A phenylalanine on one strand of the target, a monooxygenase from Pseudonocardiaceae, lay at the centre of the site, surrounded by hydrophobic side chains from a 66-residue minibinder. Every structure and binding effect described here was computed, not measured.

Target sequence: MTTHPPETDHADAALVGPIMQSGEMAELVAAAIAEDNPGSEVHLRDEGSYIHIHTRGRCRLTRSTLAELAGRPVRIGDVEPQMAFFAGHIITTTDEIVWHTKQGAARPTPKEG

Starting binder: QKISKKLLKKLKRQGKEVFGGKRPYFSLTIEEFDELIDYFRKNVKGFKPDNADILSAIRELIKQLQ

The two are predicted to dock like this:
């Protein structure tokens, strides 16, 4: 039973995550997402001018990992000029961005109809 | 071809917030984004799929339907 990856509930979930203009920031974000979402397969689709960087159900990007990989200070706001689009819903703080499904696994059902 | 009515309605709804400054980005499914880019590649001469050009093209598309 312990051989299953964490977050297996996301196996059939929709892909979520940023759609990045190709360039250095997109490469850094792709690498950071791979580190920030252990147990999740990162789906990369390079279309030349832009790249989709997605995981199923929930996709997390942290400022600390991004800065670590870049070798320089990075703010979450530095990602935004390269990401005017994303799949899913978004939660942004100074320390991270999370993309997630709208009424996916994390949303509780209403208690009373 | 024309963009789907469902996607256009979504762009109009989100565009009010994005271009009004209340929201910094659009949320589209992968299929919706691919449909949008394909539409602009076919219908906007010299279209370059970078963020500024895509946002401008969306803004113009929404204005045409006001």
């Amino acid at each position: 039973m312990t051989t299953h990856p964490p977050e297996t509930d996301h196996a059939d979930a929709a892909l979520v995550g940023p759609i990045m203009q190709s360039g250095e920031m997109a490469e850094l974000v792709a690498a950071a997402i791979a580190e920030d979402n252990p147990g999740s397969e990162v789906h990369l689709r390079d279309e030349g001018s832009y790249i989709h960087i997605h995981t199923r159900g929930r996709c997390r990007l942290t400022r600390s990992t991004l800065a670590e990989l870049a070798g320089r200070p990075v703010r979450i706001g530095d990602v935004e000029p390269q990401m005017a689009f994303f799949a899913g819903h978004i939660i942004t703080t100074t320390d991270e961005i999370v993309w997630h499904t709208k009424q996916g696994a994390a949303r509780p059902t209403p208690k009373e109809g | 071809q024309k963009i789907s009515k469902k996607l256009l309605k979504k762009l109009k709804r989100q565009g009010k917030e994005v271009f009004g400054g209340k929201r910094p980005y659009f949320s589209l499914t992968i299929e919706e984004f691919d449909e949008l880019i394909d539409y602009f590649r076919k219908n906007v001469k010299g279209f370059k799929p970078d963020n500024a050009d895509i946002l401008s093209a969306i803004r113009e598309l929404i204005k045409q339907l006001q």

That phenylalanine was the target's Phe85. The binder's loop from Tyr25 to Leu28 ran alongside it, making backbone hydrogen bonds to target Ala84 and Phe86, while the binder's second and third helices covered its ring. Each round made changes to the baseline, meaning the best design so far.

## Round 1: P24K, F26I, I54Y

The binder with P24K, F26I and I54Y was predicted to underperform the baseline. Binder Phe26 and Ile54 had both rested against target Phe85, while Pro24 only grazed target Glu80. The variant could not be placed reliably, so disturbed packing around Phe85 was only a possible explanation.

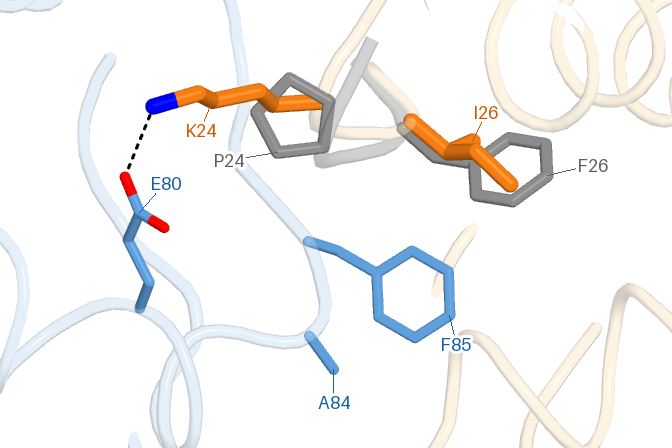
F26I and P24K near target Glu80, Ala84 and Phe85, with old side chains gray, new ones orange and target residues blue. Each close-up shows one of several predicted models, with close polar atoms joined by dashes; the text goes by what most predictions agree on, which may be fewer bonds.

## Round 2: N51F, L55F

N51F and L55F, both in the third helix, came out probably indistinguishable from the baseline in predicted binding. Binder Asn51 had hydrogen-bonded to target Gln21, Pro81 and Gln82, whereas Phe51 kept only the contact with target Ala84. Binder Phe55 met target Ala84 and Phe85, as the leucine had. Neither change was kept.

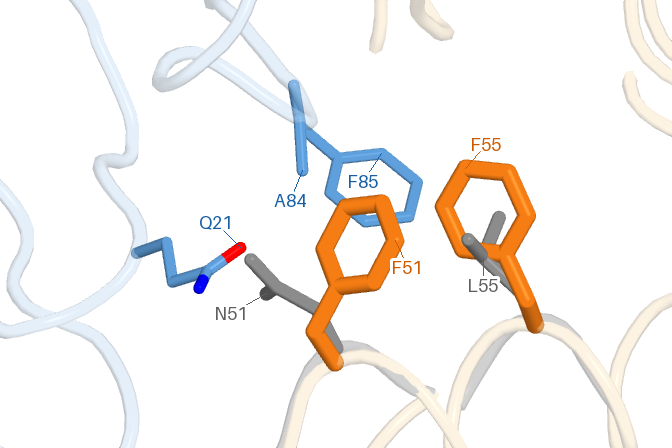
N51F and L55F near target Gln21, Ala84 and Phe85, with the old binder laid onto the new pose.

## Round 3: L28Y, D34N, N51H

Versus the baseline, the L28Y, D34N and N51H variant was predicted to be the weaker binder. No dependable pose emerged. Binder Leu28 had lain against target Phe85, and Asp34 had formed a salt bridge with target Arg45, so extra bulk or lost charge may have hurt, as may disturbing the hydrogen bonds of binder Asn51.

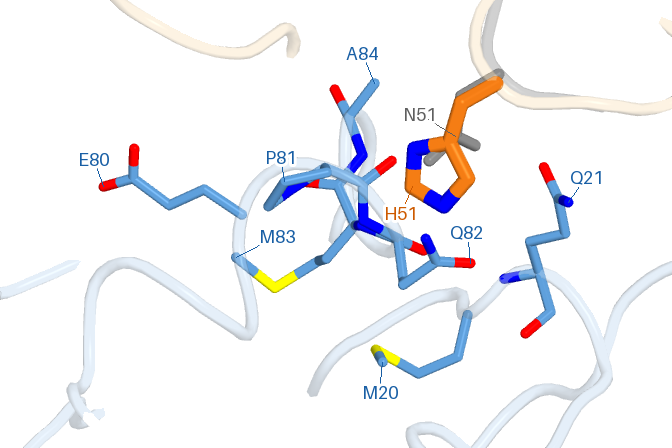
N51H laid onto the earlier pose, near target Gln21, Pro81, Gln82 and Ala84.

## Round 4: Y25P, N51F, L65N

The binder with Y25P, N51F and L65N was predicted to outbind the baseline by a wide margin, and it became the new baseline. This time binder Phe51 traded the asparagine's hydrogen bonds for a pocket formed by target Ile19, Met20, Gln21, Tyr50, Ala84 and Phe85, largely nonpolar surroundings that suit an aromatic ring. Binder Pro25 held on to target Met83, Ala84 and Phe86, and position 65 stayed off the interface.

Burying the ring plausibly helped, and proline may have stiffened the loop. Yet N51F had brought no gain alongside L55F, so its value seemed to depend on its neighbours, and no single change could take the credit.

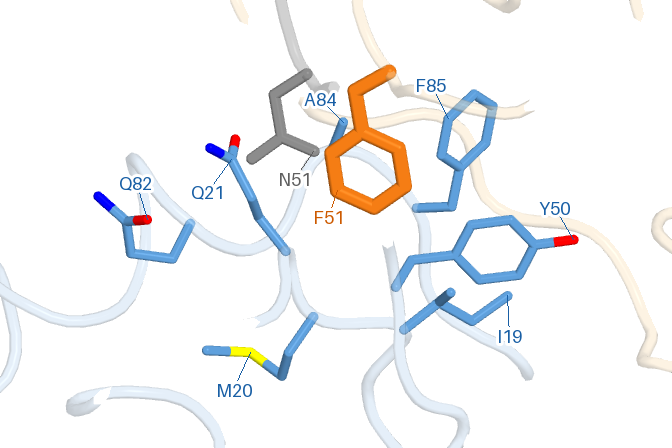
N51F among target Ile19, Met20, Gln21, Tyr50, Ala84 and Phe85.

## Round 5: R23T, I37V, D50L

R23T, I37V and D50L gave a modelled complex that was probably looser than the baseline. Before and after, binder position 23 had no steady partner, 37 brushed target Tyr50, and 50 brushed target Ser49. The contacts did not explain the loss.

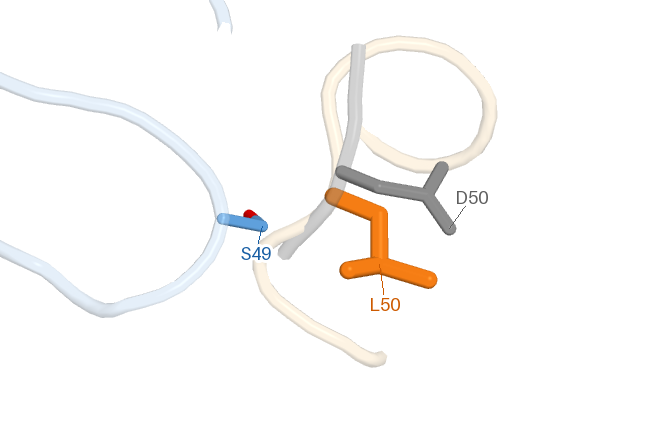
D50L beside target Ser49.

## Round 6: F26R, F33W, I37K

Versus the baseline, the F26R, F33W and I37K variant was computed to bind far more weakly. Binder Arg26 gained a salt bridge to target Glu80 but left Phe85. Binder Trp33 lost the phenylalanine's contacts with target Tyr50 and His52, and binder Lys37 scarcely reached target Glu47. The pose shifted, and binder Leu28 also came off Phe85, suggesting that new polar bonds could not repay the lost hydrophobic packing.

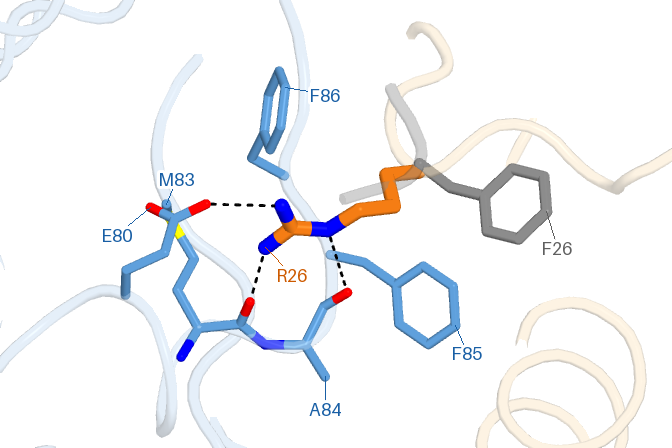
F26R with target Glu80, Met83, Ala84, Phe85 and Phe86.

## Round 7: K48R, D50N

The binder with K48R and D50N outbound the baseline in the prediction, and both changes were carried forward. They sat in the loop before the third helix, where position 48 still had no lasting target contact and position 50 still only skimmed target Ser49. Removing a negative charge may have suited this acidic target, but the contacts showed no cause.

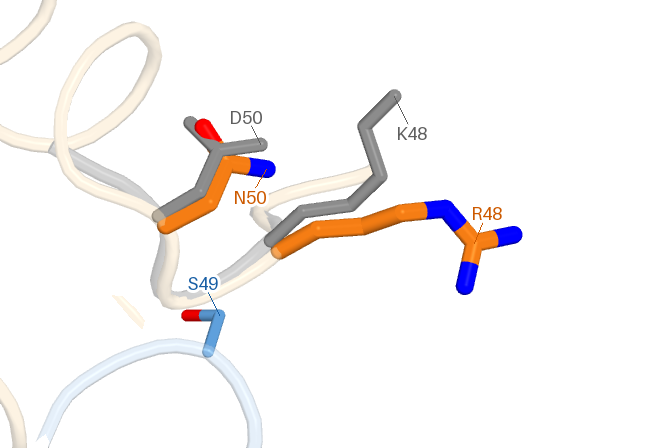
D50N and K48R with target Ser49.

## Round 8: F33M, P49V, L55M

For F33M, P49V and L55M, the prediction was much looser binding than the baseline. Both methionines kept their predecessors' partners, including target Phe85, and binder Val49 added packing against target Tyr50. Elsewhere, binder Pro25 lost target Met83 and binder Ile30 lost target Ala87. More flexible residues may have touched the same surface while fitting it less snugly.

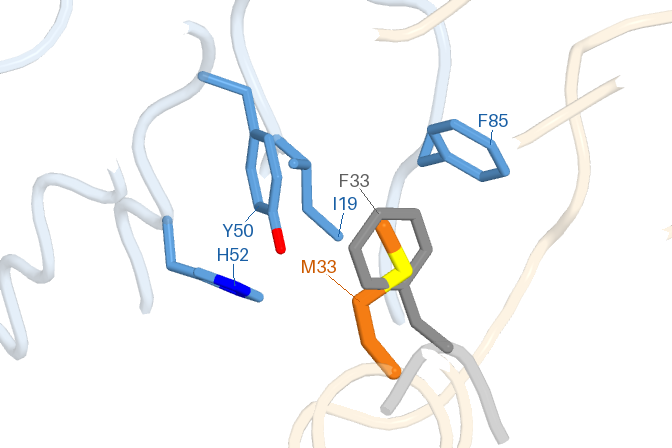
F33M among target Ile19, Tyr50, His52 and Phe85.

## Round 9: P25H, N50S, F51P

Against the baseline, the P25H, N50S and F51P variant was expected to be much the weaker binder. Binder Pro51 reached only Gln21 and Ala84 of the target pocket, and Ser50 remained peripheral. Binder His25 gained a hydrogen bond to the backbone of target Met83, but binder Phe26 lost its bond to target Ala84. A mostly vacated pocket and poorer backbone pairing were likely contributors.

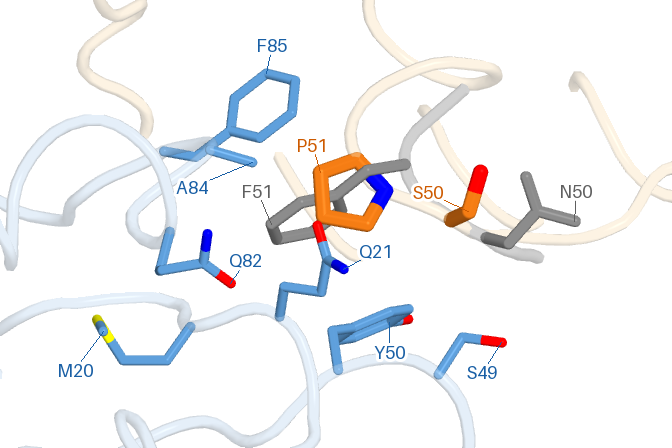
F51P and N50S near target Gln21, Ser49, Tyr50, Ala84 and Phe85.

## Round 10: P25Y, S27N, F51N

The binder with P25Y, S27N and F51N was predicted to fall far short of the baseline. Two changes restored starting residues, and the other replaced binder Ser27, which had hydrogen-bonded to the backbone of target Gly88. With no trustworthy pose to inspect, undoing the interface changes of round 4 was a reasonable but unconfirmed explanation.

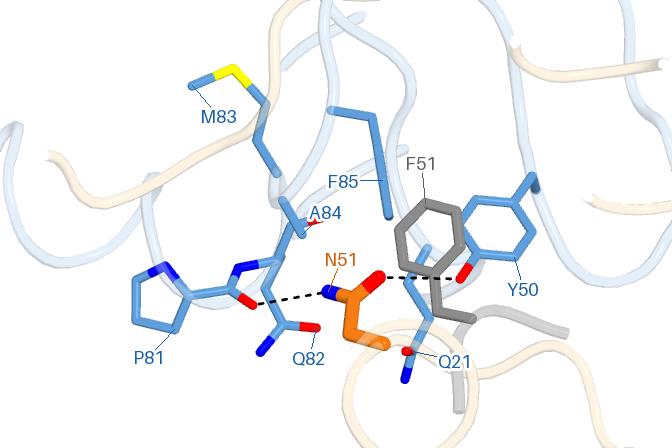
F51N near target Gln21, Tyr50, Pro81, Ala84 and Phe85.

## Round 11: F33Y, L55I

F33Y and L55I were flagged in the modelling as probably far looser than the baseline. Binder Phe33 had nestled among target Ile19, Tyr50, His52 and Phe85, and binder Leu55 had also touched Phe85. The variant's placement was uncertain, but a close fit may have left little room for an added hydroxyl or a differently branched side chain.

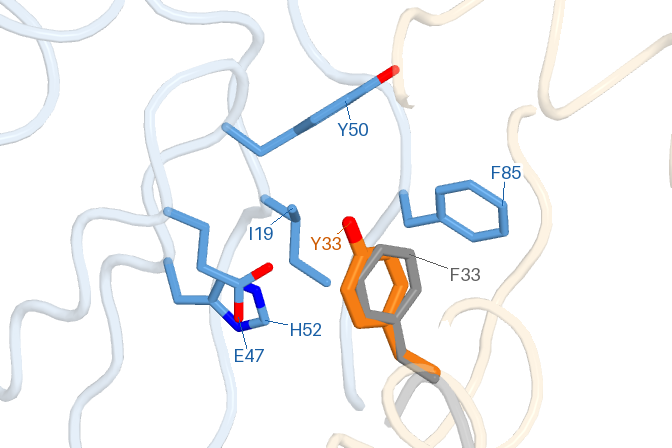
F33Y with target Ile19, Glu47, Tyr50, His52 and Phe85.

## Round 12: F26L, F33M, P49L

Versus the baseline, the F26L, F33M and P49L variant had far weaker predicted binding. It gave up two aromatic rings that had covered target Phe85, along with a proline whose backbone had bonded to target Ser49, and it found no convincing pose. The loss echoed round 8, although both rounds altered binder positions 33 and 49 together, leaving their effects entangled.

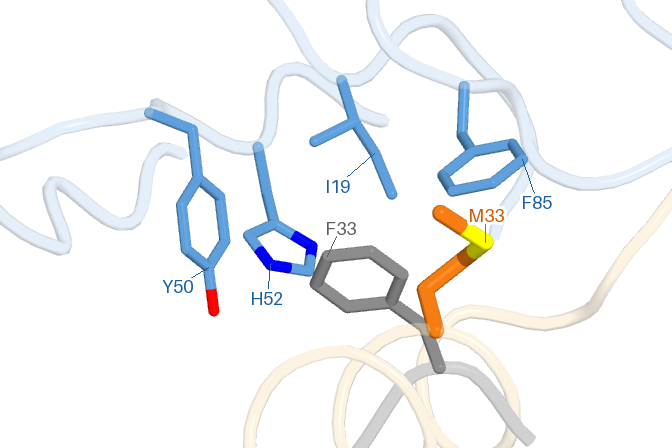
F33M beside target Ile19, Tyr50, His52 and Phe85.

## Round 13: K2R, K9R, F26Y

The binder with K2R, K9R and F26Y was predicted to outbind the baseline and took its place. Binder Tyr26 preserved the ring contact with target Phe85 and the backbone bonds to Ala84 and Phe86. The arginines, near the binder's N-terminus and in its first helix, engaged the target no more steadily than the lysines had. These unchanged contacts left the source of the gain open.

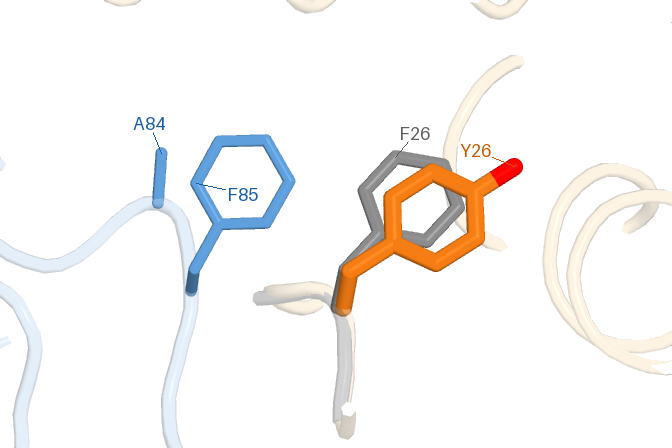
F26Y beside target Ala84 and Phe85.

## Round 14: S27V, D34Q, F51T

S27V, D34Q and F51T came out far looser than the baseline in the calculation. The binder lost the serine hydroxyl near target Gly88, the charge paired with target Arg45, and the ring that had filled the pocket. Any of these could have mattered, and the complex was too uncertain to distinguish among them.

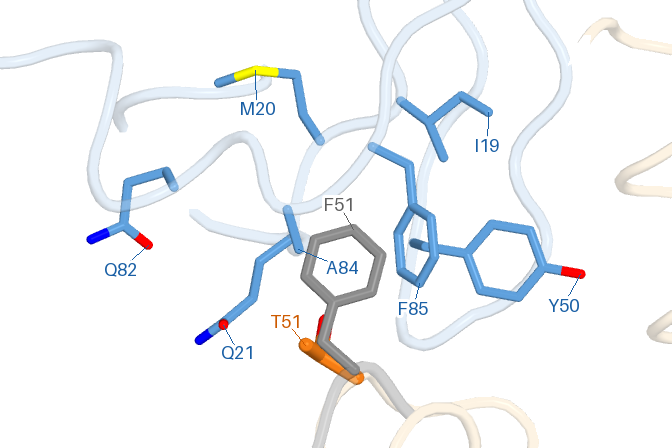
F51T among target Ile19, Met20, Gln21, Tyr50, Ala84 and Phe85.

## Round 15: P49M, F51Y

Compared with the baseline, the P49M and F51Y variant was predicted to be a much weaker binder. Binder Pro49 had only lightly touched target Ser49 and Tyr50, whereas binder Phe51 was well enclosed. No reliable pose was found. Burying a hydroxyl may have been costly, or losing proline may have loosened the preceding loop.

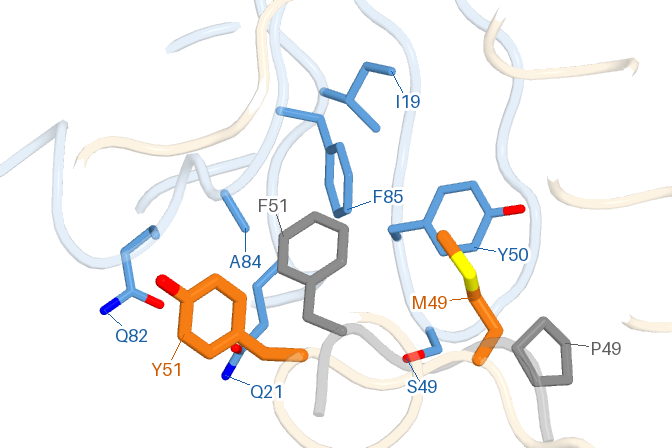
F51Y and P49M laid onto the earlier pose, near target Ile19, Gln21, Ser49, Tyr50 and Phe85.

## Round 16: Y26F, I30Q, D34W

The binder with Y26F, I30Q and D34W was computed to underperform the baseline severely. Binder Ile30 had leaned on target His52, His54 and Ala87, while binder Asp34 held target Arg45. The variant sat differently: its Gln30 bonded to target Phe86, Gly88 and His89, its Trp34 met target Pro5, and its Phe26 paired with target Thr92. Since Phe26 had supported the original pose earlier, the two changes in the second helix were the likelier cause.

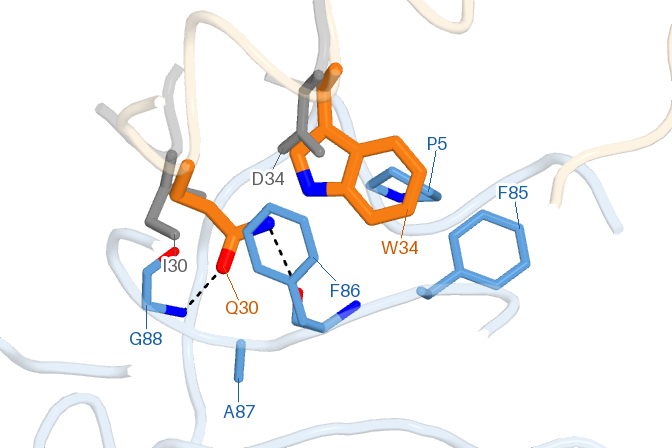
I30Q and D34W near target Pro5, Phe86, Ala87 and Gly88, with the old binder laid onto the new pose.

## Round 17: P25Y, Y26F, S27P

With P25Y, Y26F and S27P, predicted binding was far looser than the baseline. Binder Tyr25 picked up target Ile90 but lost Glu80 and Met83, while binder Phe26 kept the usual contacts. Binder Pro27 still touched target Phe86 but no longer bonded to Gly88. Proline has neither a hydroxyl nor a backbone NH to donate, which may account for part of the loss.

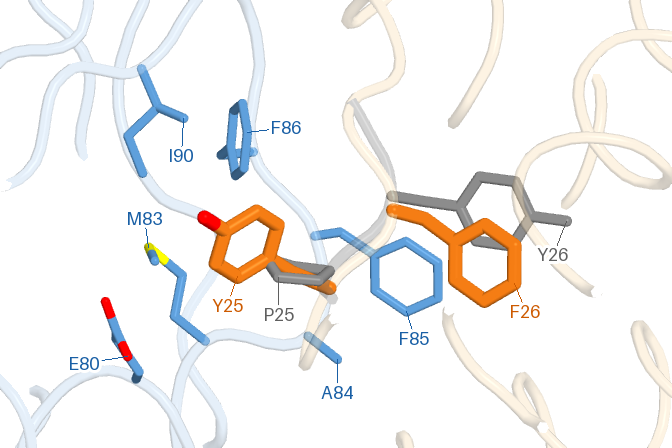
P25Y and Y26F with target Glu80, Met83, Ala84, Phe85, Phe86 and Ile90.

## Round 18: Y26F, F51N

Versus the baseline, the Y26F and F51N variant was modelled as the weaker binder. Position 26 kept its contacts. Binder Asn51 regained hydrogen bonds to target Gln21 and Pro81 but gave up packing against Ile19, Met20, Tyr50 and Phe85. This suggested that the pocket preferred nonpolar bulk, although Y26F may have contributed.

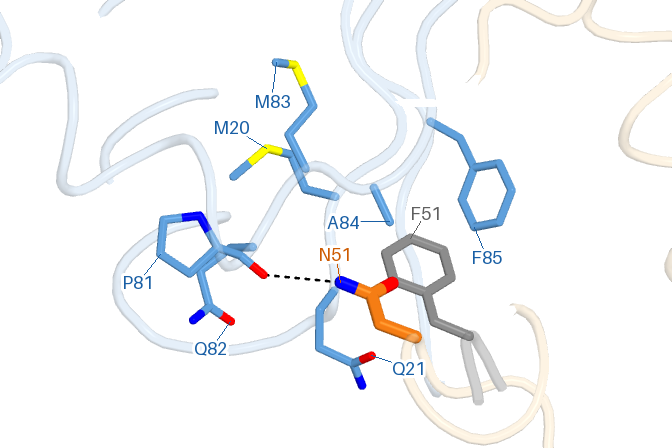
F51N near target Met20, Gln21, Pro81, Ala84 and Phe85.

## The resulting design

The best design came from round 13 and was predicted to bind far better than the start, with a confidently modelled interface. It carried Y25P, N51F and L65N from round 4, K48R and D50N from round 7, and K2R, K9R and F26Y from round 13.

Final binder: QRISKKLLRKLKRQGKEVFGGKRPPYSLTIEEFDELIDYFRKNVKGFRPNFADILSAIRELIKQNQ

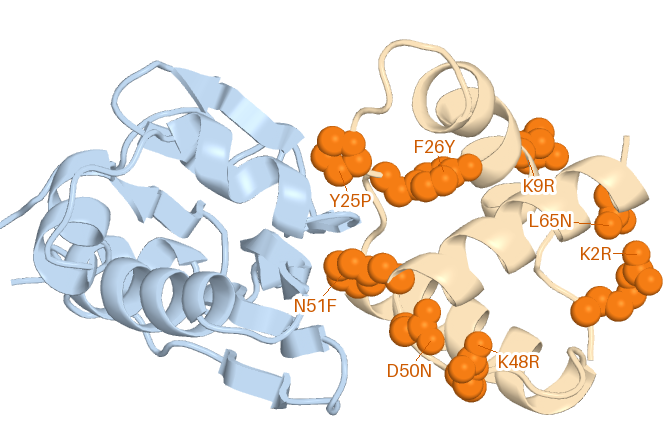
The whole final complex, with the target pale blue, the binder pale orange and side chains that differ from the start as orange spheres.

## What this target wanted

The predictions favored a hydrophobic collar around target Phe85, built from an aromatic residue at binder position 26 together with Leu28, Phe33, Phe51, Ile54, Leu55 and Ile58. The best designs used phenylalanine at 51 to fill the pocket between target Ile19, Tyr50 and Ala84, and at 33 to cover target Tyr50 and His52. They also kept the backbones of binder residues 26 and 28 paired with the target strand, with proline at 25 and serine at 27. On the second helix, they retained a nonpolar Ile30 and an acidic Asp34 facing target Arg45.

The predictions disfavored variants that removed the ring at binder position 26, replaced either phenylalanine (even with tyrosine), or gave up Ser27, Asp34 or Pro49. Those changes always came with others, so each warning remained an inference. Most consistently, new polar bonds did not rescue predicted binding when packing around target Phe85 was lost.